# Side-chain replacements in a minibinder against a V-type proton ATPase subunit

The starting design was a helical minibinder of 65 residues with no reliably predicted position on its target, a eukaryotic V-type proton ATPase subunit. All structures and effects described here were computed, not measured by experiment.

Target sequence: MNVEIIRNTLYRSYLEDFYKFCKRLGGKTAEVMSEILAFEADRRAIIITINSFDTELSKDDRAKLYPRCGKLYPEGLVGLSKADDYDQVKQVCEYYSDYRALFEGSGLQPGEKALEDKFLEYEVKLNVLSFLHQFHFGVFYAFIKLKEQEMRNIIWIAECISQRHRAKIDNYIPIL

Starting design: SMSEKQQIALYRYILEQLKPMFENFGMAKEYEEFEKEFNELIKNGDVEGAGKVLLEMISIMQALL

Predicted complex (target, then binder):
């Protein structure tokens, strides 16, 4: 089993659950938190798609990794699942005014670093920093970072198990 | 008012998510002590204190992960 598939599946479940909680909470705070989580979901869907182009991941399997709590759900995600290259990802995002700017200013396919800068720029537009100061979201941010660390550790454990299984055929006798 | 009520609801959600993490490390007793402290602080209207309890719990889990 691919470690990245495990990581993305677990993080998708986390985002969808937290998004649902925020929507049930209601009010201005819930609107801001929901928009932050929705952008995170769509950012991951875009990155998963772009990173899959040079991999053996099928379009059907790619689509299973997408978080379904963002603005791209459902039509934009269908478009991403069918995309063959970076230009087609741009075409999907051009229908979403919030995301169109992520791909502007590039005459060629930008590197991962340039797209990351655009993601950060958009995140600032969501007033995340100002809202964090005003509503004391320090606990919220710390919890998100803890969940990211937890997901990294789960992937590490799964990779260690996978390596033991591969060695089993050669000469290794697993105790598990 | 409204944001404080929502902040408390968010804090409770986070507290509930930390429970299985503490249990996985054999720290169910410590979790119960933190939960009791958290609930008392909320009861007394000390939302900032309740948030600090959560930050301590998160820090402990970060150190163990």
């Amino acid at each position: 089993m691919n470690v990245e598939i495990i990581r993305n599946t677990l993080y998708r479940s986390y985002l969808e659950d937290f998004y649902k909680f925020c929507k049930r909470l209601g009010g201005k705070t819930a609107e801001v938190m929901s928009e932050i989580l929705a952008f995170e979901a769509d950012r991951r869907a875009i990155i998963i798609t772009i990173n899959s182009f040079d991999t053996e991941l099928s379009k059907d399997d790619r689509a299973k990794l997408y978080p379904r709590c963002g603005k791209l759900y459902p039509e934009g995600l269908v478009g991403l699942s069918k995309a063959d290259d970076y230009d087609q990802v741009k075409q999907v995002c051009e229908y979403y005014s919030d995301y169109r700017a992520l791909f502007e200013g590039s005459g060629l396919q930008p590197g991962e670093k340039a797209l990351e800068d655009k993601f950060l720029e958009y995140e600032v537009k969501l007033n995340v920093l100002s809202f964090l100061h005003q509503f004391h979201f320090g606990v919220f941010y710390a919890f998100i970072k803890l969940k990211e660390q937890e997901m990294r550790n789960i992937i590490w454990i799964a990779e260690c198990i996978s390596q033991r299984h591969r060695a089993k055929i050669d000469n290794y006798i697993p105790i598990l | 008012s409204m944001s404080e009520k929502q902040q408390i609801a968010l804090y409770r959600y986070i507290l509930e998510q930390l429970k299985p993490m503490f249990e996985n490390f054999g720290m169910a007793k410590e979790y119960e002590e933190f939960e009791k402290e958290f609930n008392e602080l909320i009861k007394n209207g000390d939302v900032e204190g309740a948030g600090k309890v959560l930050l301590e719990m998160i820090s402990i889990m970060q150190a163990l992960l």

Each step altered the current lead, initially the starting design, and was compared with it. All replacements were made in the binder.

## Q6R and I58T

Under Q6R and I58T, predicted binding to the target was worse. The first added a positive charge to helix 1, and the second put a smaller, polar side chain in helix 3. Neither design had a dependable pose, so contacts could not explain the loss, and the pair was dropped.

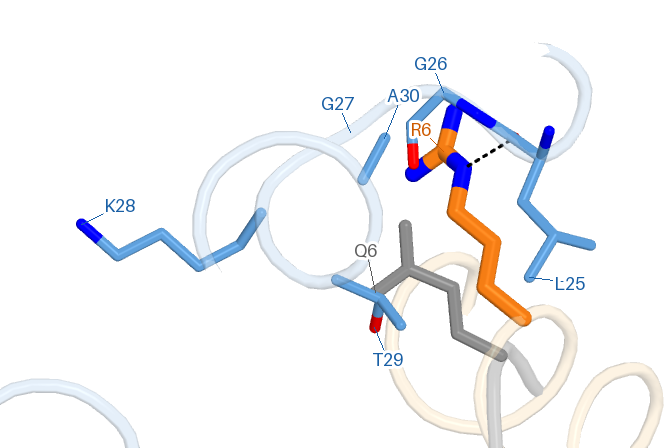
Q6R, with the old side chain in gray, the new one in orange and target residues L25 through A30 in blue. Throughout, dashed lines are the polar contacts of just the one model drawn; the text counts only contacts that most of the models share.

## Q17M and L65R

Q17M with L65R was flagged for a predicted affinity loss. Helix 1 exchanged an amide for a nonpolar thioether, while the C-terminal leucine gave way to a charged residue. Placement on the target remained uncertain, and neither replacement was kept.

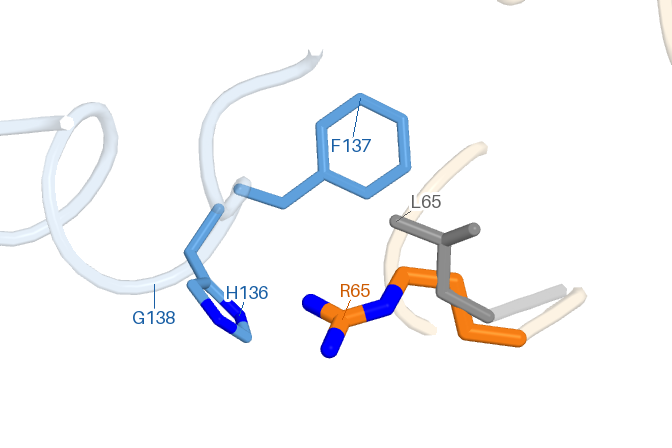
L65R near target H136, F137 and G138, with the old binder laid onto the new pose.

## L18V

The computed affinity of the L18V variant came out behind that of the current lead. Valine is shorter than leucine and less suited to a helix, so it may have cost helix 1 reach or stability. No trustworthy contacts were available to check this, and L18 stayed.

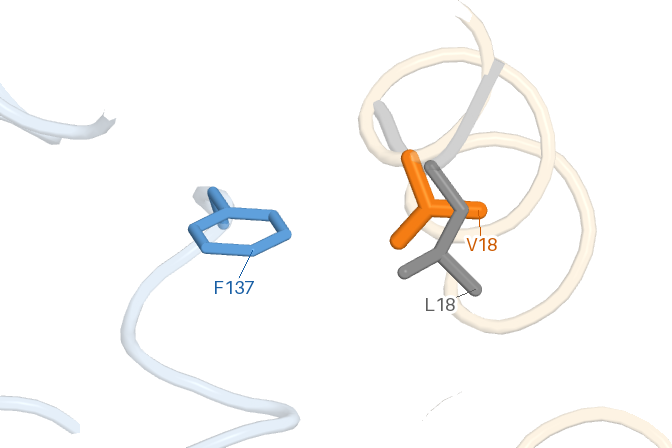
L18V near target F137, with the old binder superimposed on the new pose.

## L10S and Y11E

Modeling suggested that L10S with Y11E loosened binding relative to the current lead. Two large neighbors in helix 1 became a small polar residue and an acid. Losing nonpolar surface was a plausible cause, although neither pose was settled, and the pair was discarded.

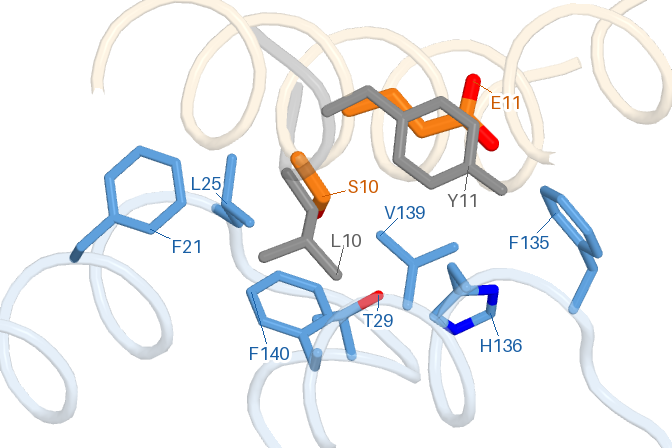
L10S and Y11E with target residues including F21, L25, H136 and V139.

## Q17G and I58K

Carrying Q17G and I58K, the binder was predicted to bind worse than the current lead. Glycine tends to destabilize a helix, and lysine placed a charge at a formerly nonpolar site in helix 3. Either could have been responsible, as the interface remained undefined. Both were left behind.

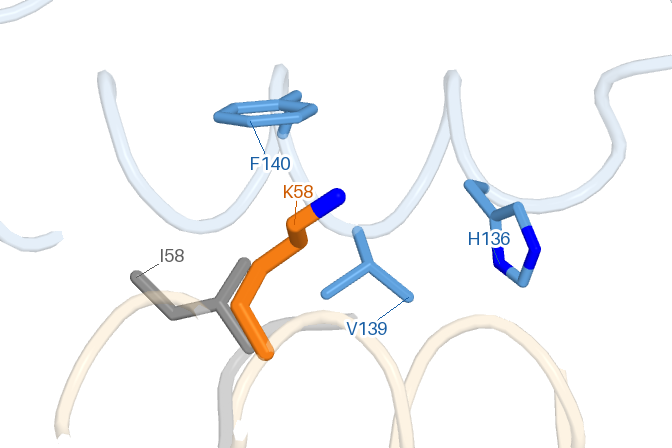
I58K near target H136, V139 and F140, with the old binder overlaid on the new pose.

## Q6H

Under Q6H, predicted binding was essentially unaffected. Histidine, like glutamine, can donate and accept hydrogen bonds and is mostly uncharged, which may have made it a fair substitute in helix 1. The binder still lacked a clear placement, and the current lead kept Q6.

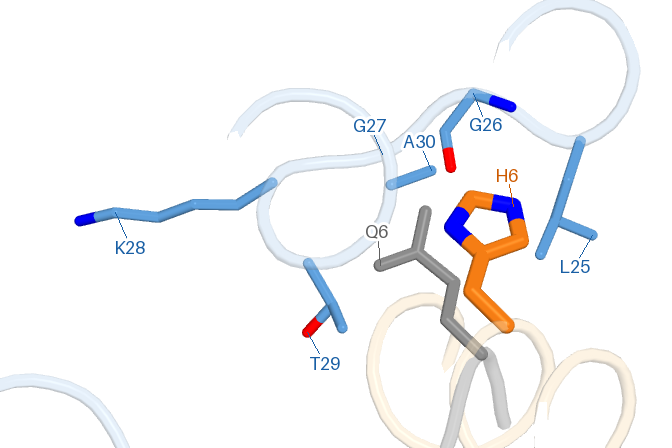
Q6H beside target residues L25 through A30.

## Y13L and I14F

Y13L with I14F drew a flag for lower computed affinity. Together they removed an aromatic ring from one helix 1 position and added one at the next, reshaping the surface while keeping it hydrophobic. No reliable contacts accounted for the result, and the pair was not retained.

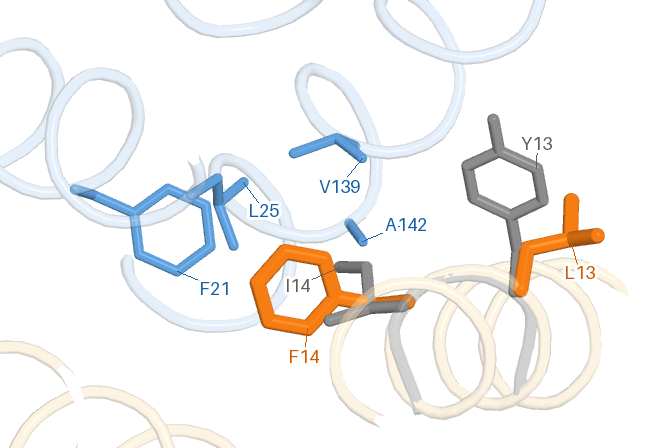
Y13L and I14F near target F21, L25, V139 and A142, with the old binder laid onto the new pose.

## I58Q

Set against the current lead, the I58Q variant fell behind in predicted affinity. This replacement isolated position 58 in helix 3, exchanging a branched hydrocarbon for a polar amide. The result suggested a preference for nonpolar character there, though no target partner could be assigned. I58 remained.

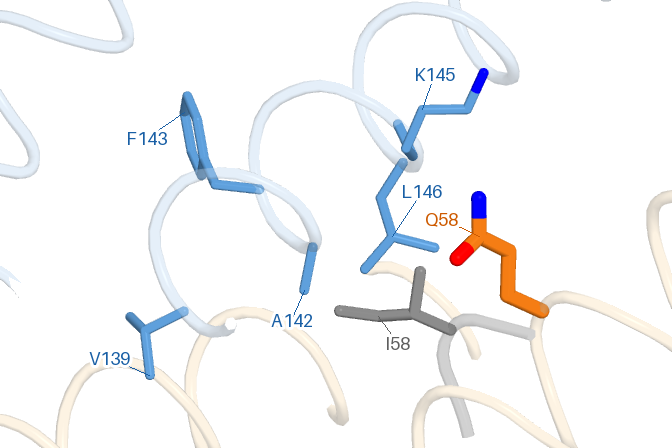
I58Q with target V139, A142, F143, K145 and L146.

## A9F

The models indicated that A9F weakened binding relative to the current lead. A bulky, rigid ring took the place of a helix-favoring methyl group in helix 1 and may have been hard to accommodate. With both poses uncertain, no clash could be established. The replacement was dropped.

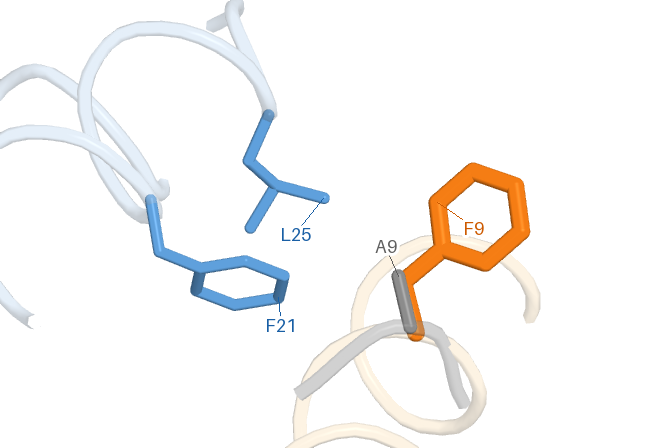
A9F beside target F21 and L25.

## A9Y

Carrying A9Y, the binder was expected to bind worse than the current lead. Tyrosine fared as phenylalanine had, which pointed to the shared ring more than to the added hydroxyl. The binding geometry was again unresolved, and alanine stayed.

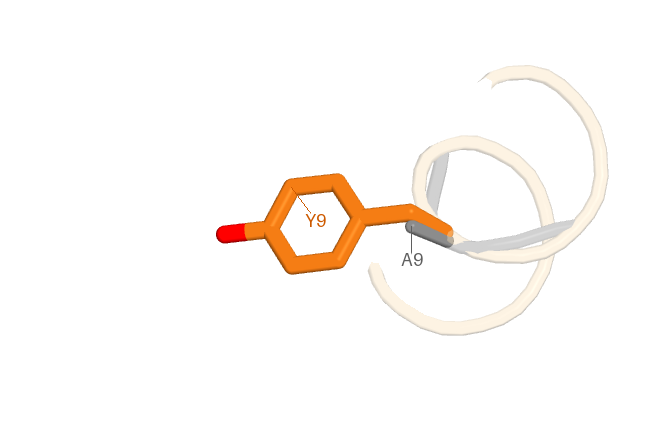
A9Y with the old binder overlaid on the new pose and no target residue close enough to draw.

## L54K and I58L

Under L54K and I58L, modeled binding was worse. Both lay in helix 3, about a turn apart. Introducing a charge at position 54 was chemically more drastic than swapping isomers at position 58, but their effects could not be separated or traced to contacts. Neither was carried forward.

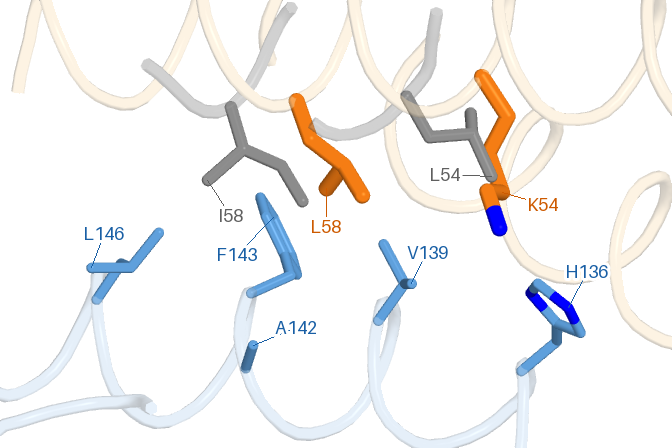
L54K and I58L with target H136, V139, A142, F143 and L146.

## L18A and M21F

L18A with M21F was flagged for a loss of predicted affinity. In helix 1, one side chain shrank to a methyl group and a flexible one became a rigid ring. This shift of bulk may have disturbed packing, but no firm pose showed where. The current lead was unchanged.

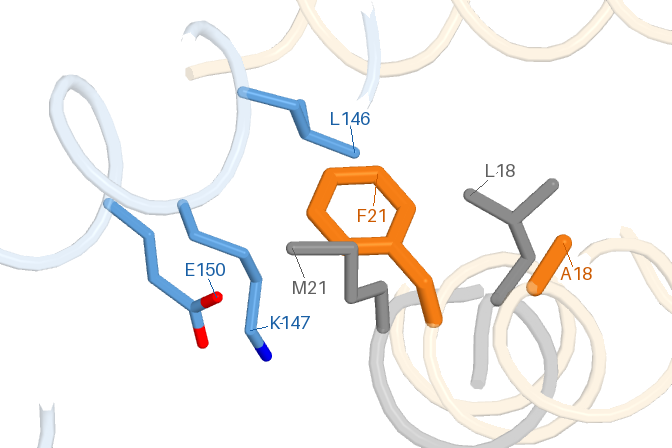
L18A and M21F with target L146, K147 and E150.

## Q6M

The predicted affinity of the Q6M variant trailed that of the current lead. Methionine is about as long as glutamine but lacks its hydrogen-bonding amide. Since histidine had been tolerated, position 6 appeared to benefit from a polar group, although its partners could not be identified. Q6 was retained.

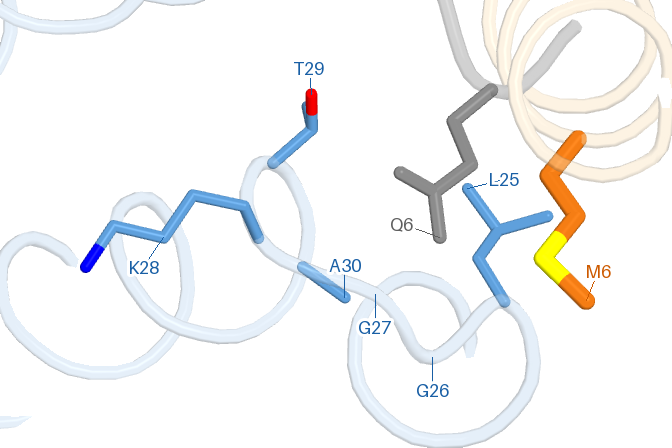
Q6M alongside target residues L25 through A30.

## Y13R and L65F

Modeling suggested that Y13R with L65F loosened binding compared with the current lead. Helix 1 traded an aromatic ring for a positive charge, and the C-terminus gained a ring. The poses were too uncertain to implicate either replacement, and both were set aside.

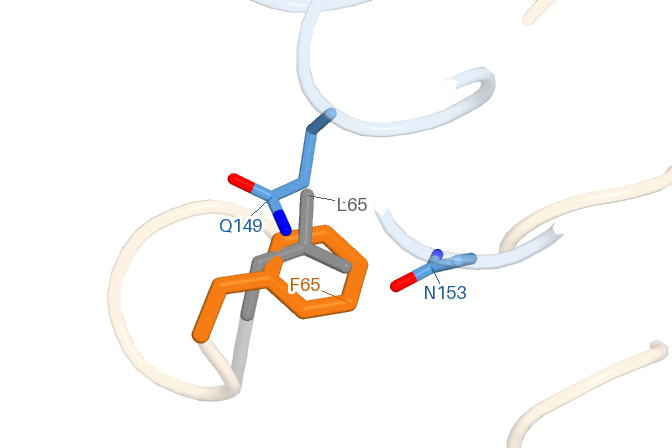
L65F near target Q149 and N153, with the old binder superimposed on the new pose.

## A9L and E48K

Carrying A9L and E48K, the binder was predicted to bind far better than the current lead. Where no contacts had been assignable before, L9 in helix 1 now rested against target L25, and K48 in helix 3 lay against target F135.

Leucine may have offered more reach than alanine without the rigid bulk of phenylalanine or tyrosine. Lysine's long hydrocarbon stem and positive charge generally suit an aromatic face better than glutamate does. Neither replacement was tested alone, so the gain belonged to the pair, and this variant became the current lead.

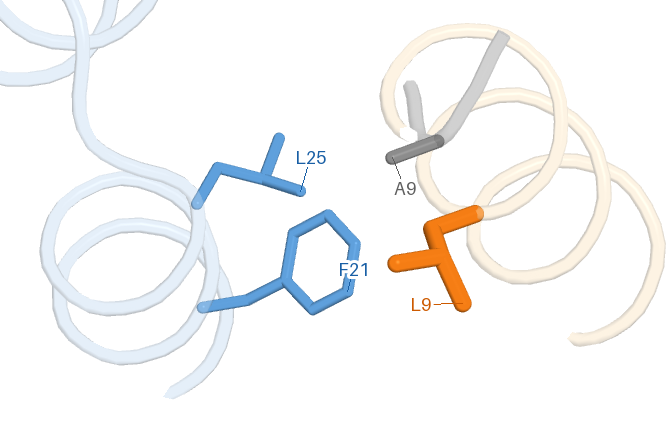
A9L beside target F21 and L25.

## E4K

Under E4K, computed binding was about the same. Neither glutamate nor lysine at this helix 1 position touched the target consistently, which probably explained why reversing the charge mattered little. A contact between binder M2 and target A30 disappeared without evident cost. The current lead kept E4.

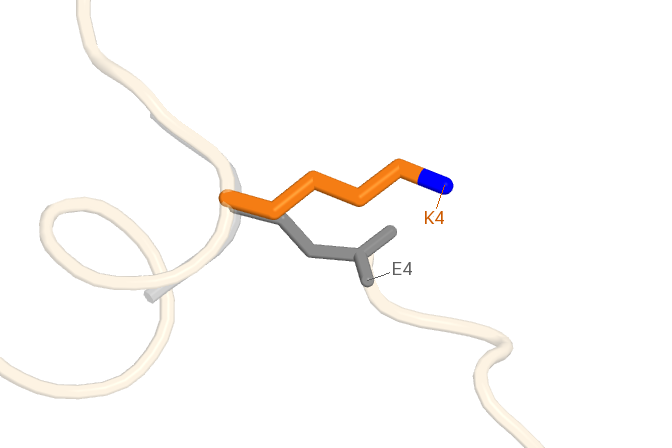
E4K, with no target residue near enough to be drawn.

## I58V

I58V was flagged for a predicted affinity gain. In helix 3, I58 had been in contact with target A142, F143 and L146. Valine, one carbon smaller, kept A142 and L146 but no longer reached F143, so the contacts alone did not explain the gain. A smaller side chain that was still nonpolar, unlike the glutamine tried earlier, may have let the helix settle more comfortably. The replacement was carried forward.

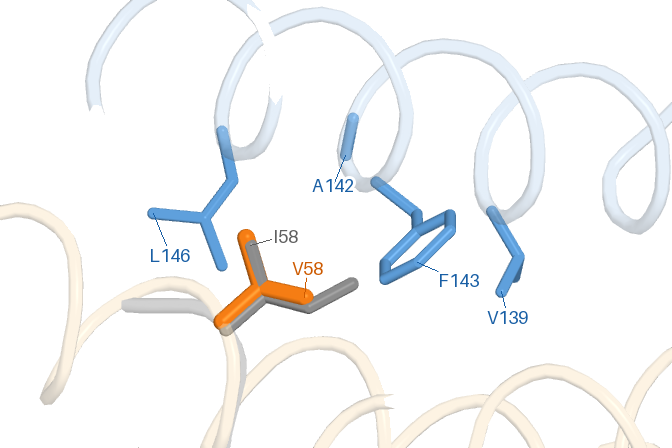
I58V with target V139, A142, F143 and L146.

## A9L, E48K and I58V together

The best design overall carried A9L, E48K and I58V. It had a confidently modeled interface and was predicted to bind far better than the starting design.

Final design: SMSEKQQILLYRYILEQLKPMFENFGMAKEYEEFEKEFNELIKNGDVKGAGKVLLEMVSIMQALL

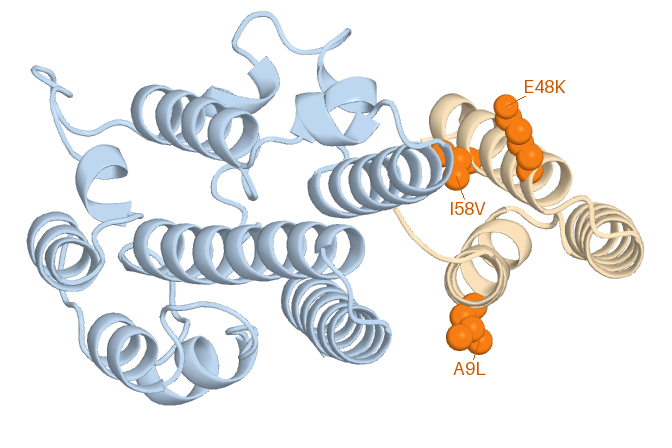
The whole final complex, with the target in pale blue, the binder in pale orange and the side chains changed by A9L, E48K and I58V as orange spheres.

## What the predictions favored against this target

The predictions favored a largely hydrophobic face formed by binder helices 1 and 3. On helix 1, L9 met target L25, while L10 and Y13 covered target F18 and F21. Binder Y11 lay against target H136 and V139, binder I14, Q17 and L18 gathered around target F143, and binder M21 reached target L146 and E150.

On helix 3, K48, K52 and L55 contacted target F135, and L54 and L55 covered target V139. Binder V58, M61, Q62 and the terminal L65 converged on target L146.

Hydrogen bonds supplemented this packing. Binder Q6 bonded to the backbone of target L25 and G26, consistent with the tolerance of histidine and the loss with methionine, and binder Y13 bonded to the backbone of target F18. The binder's own backbone at S1, M2 and Q62 bonded to target T29, H136 and Q149, respectively.

The models thus favored a neutral hydrogen-bond donor at binder position 6, leucine at 9 together with lysine at 48, leucine at 18 and a compact nonpolar side chain at 58. Among single replacements, they disfavored methionine at 6, phenylalanine or tyrosine at 9, valine at 18 and glutamine at 58. Paired replacements argued more tentatively against adding charge or polarity at positions 10, 11, 13, 54 and 65. All of these losses arose before the binder had a defined pose, so their link to the final contacts was an inference. On that reading, the predictions favored keeping the nonpolar face intact and matching side-chain size to each site.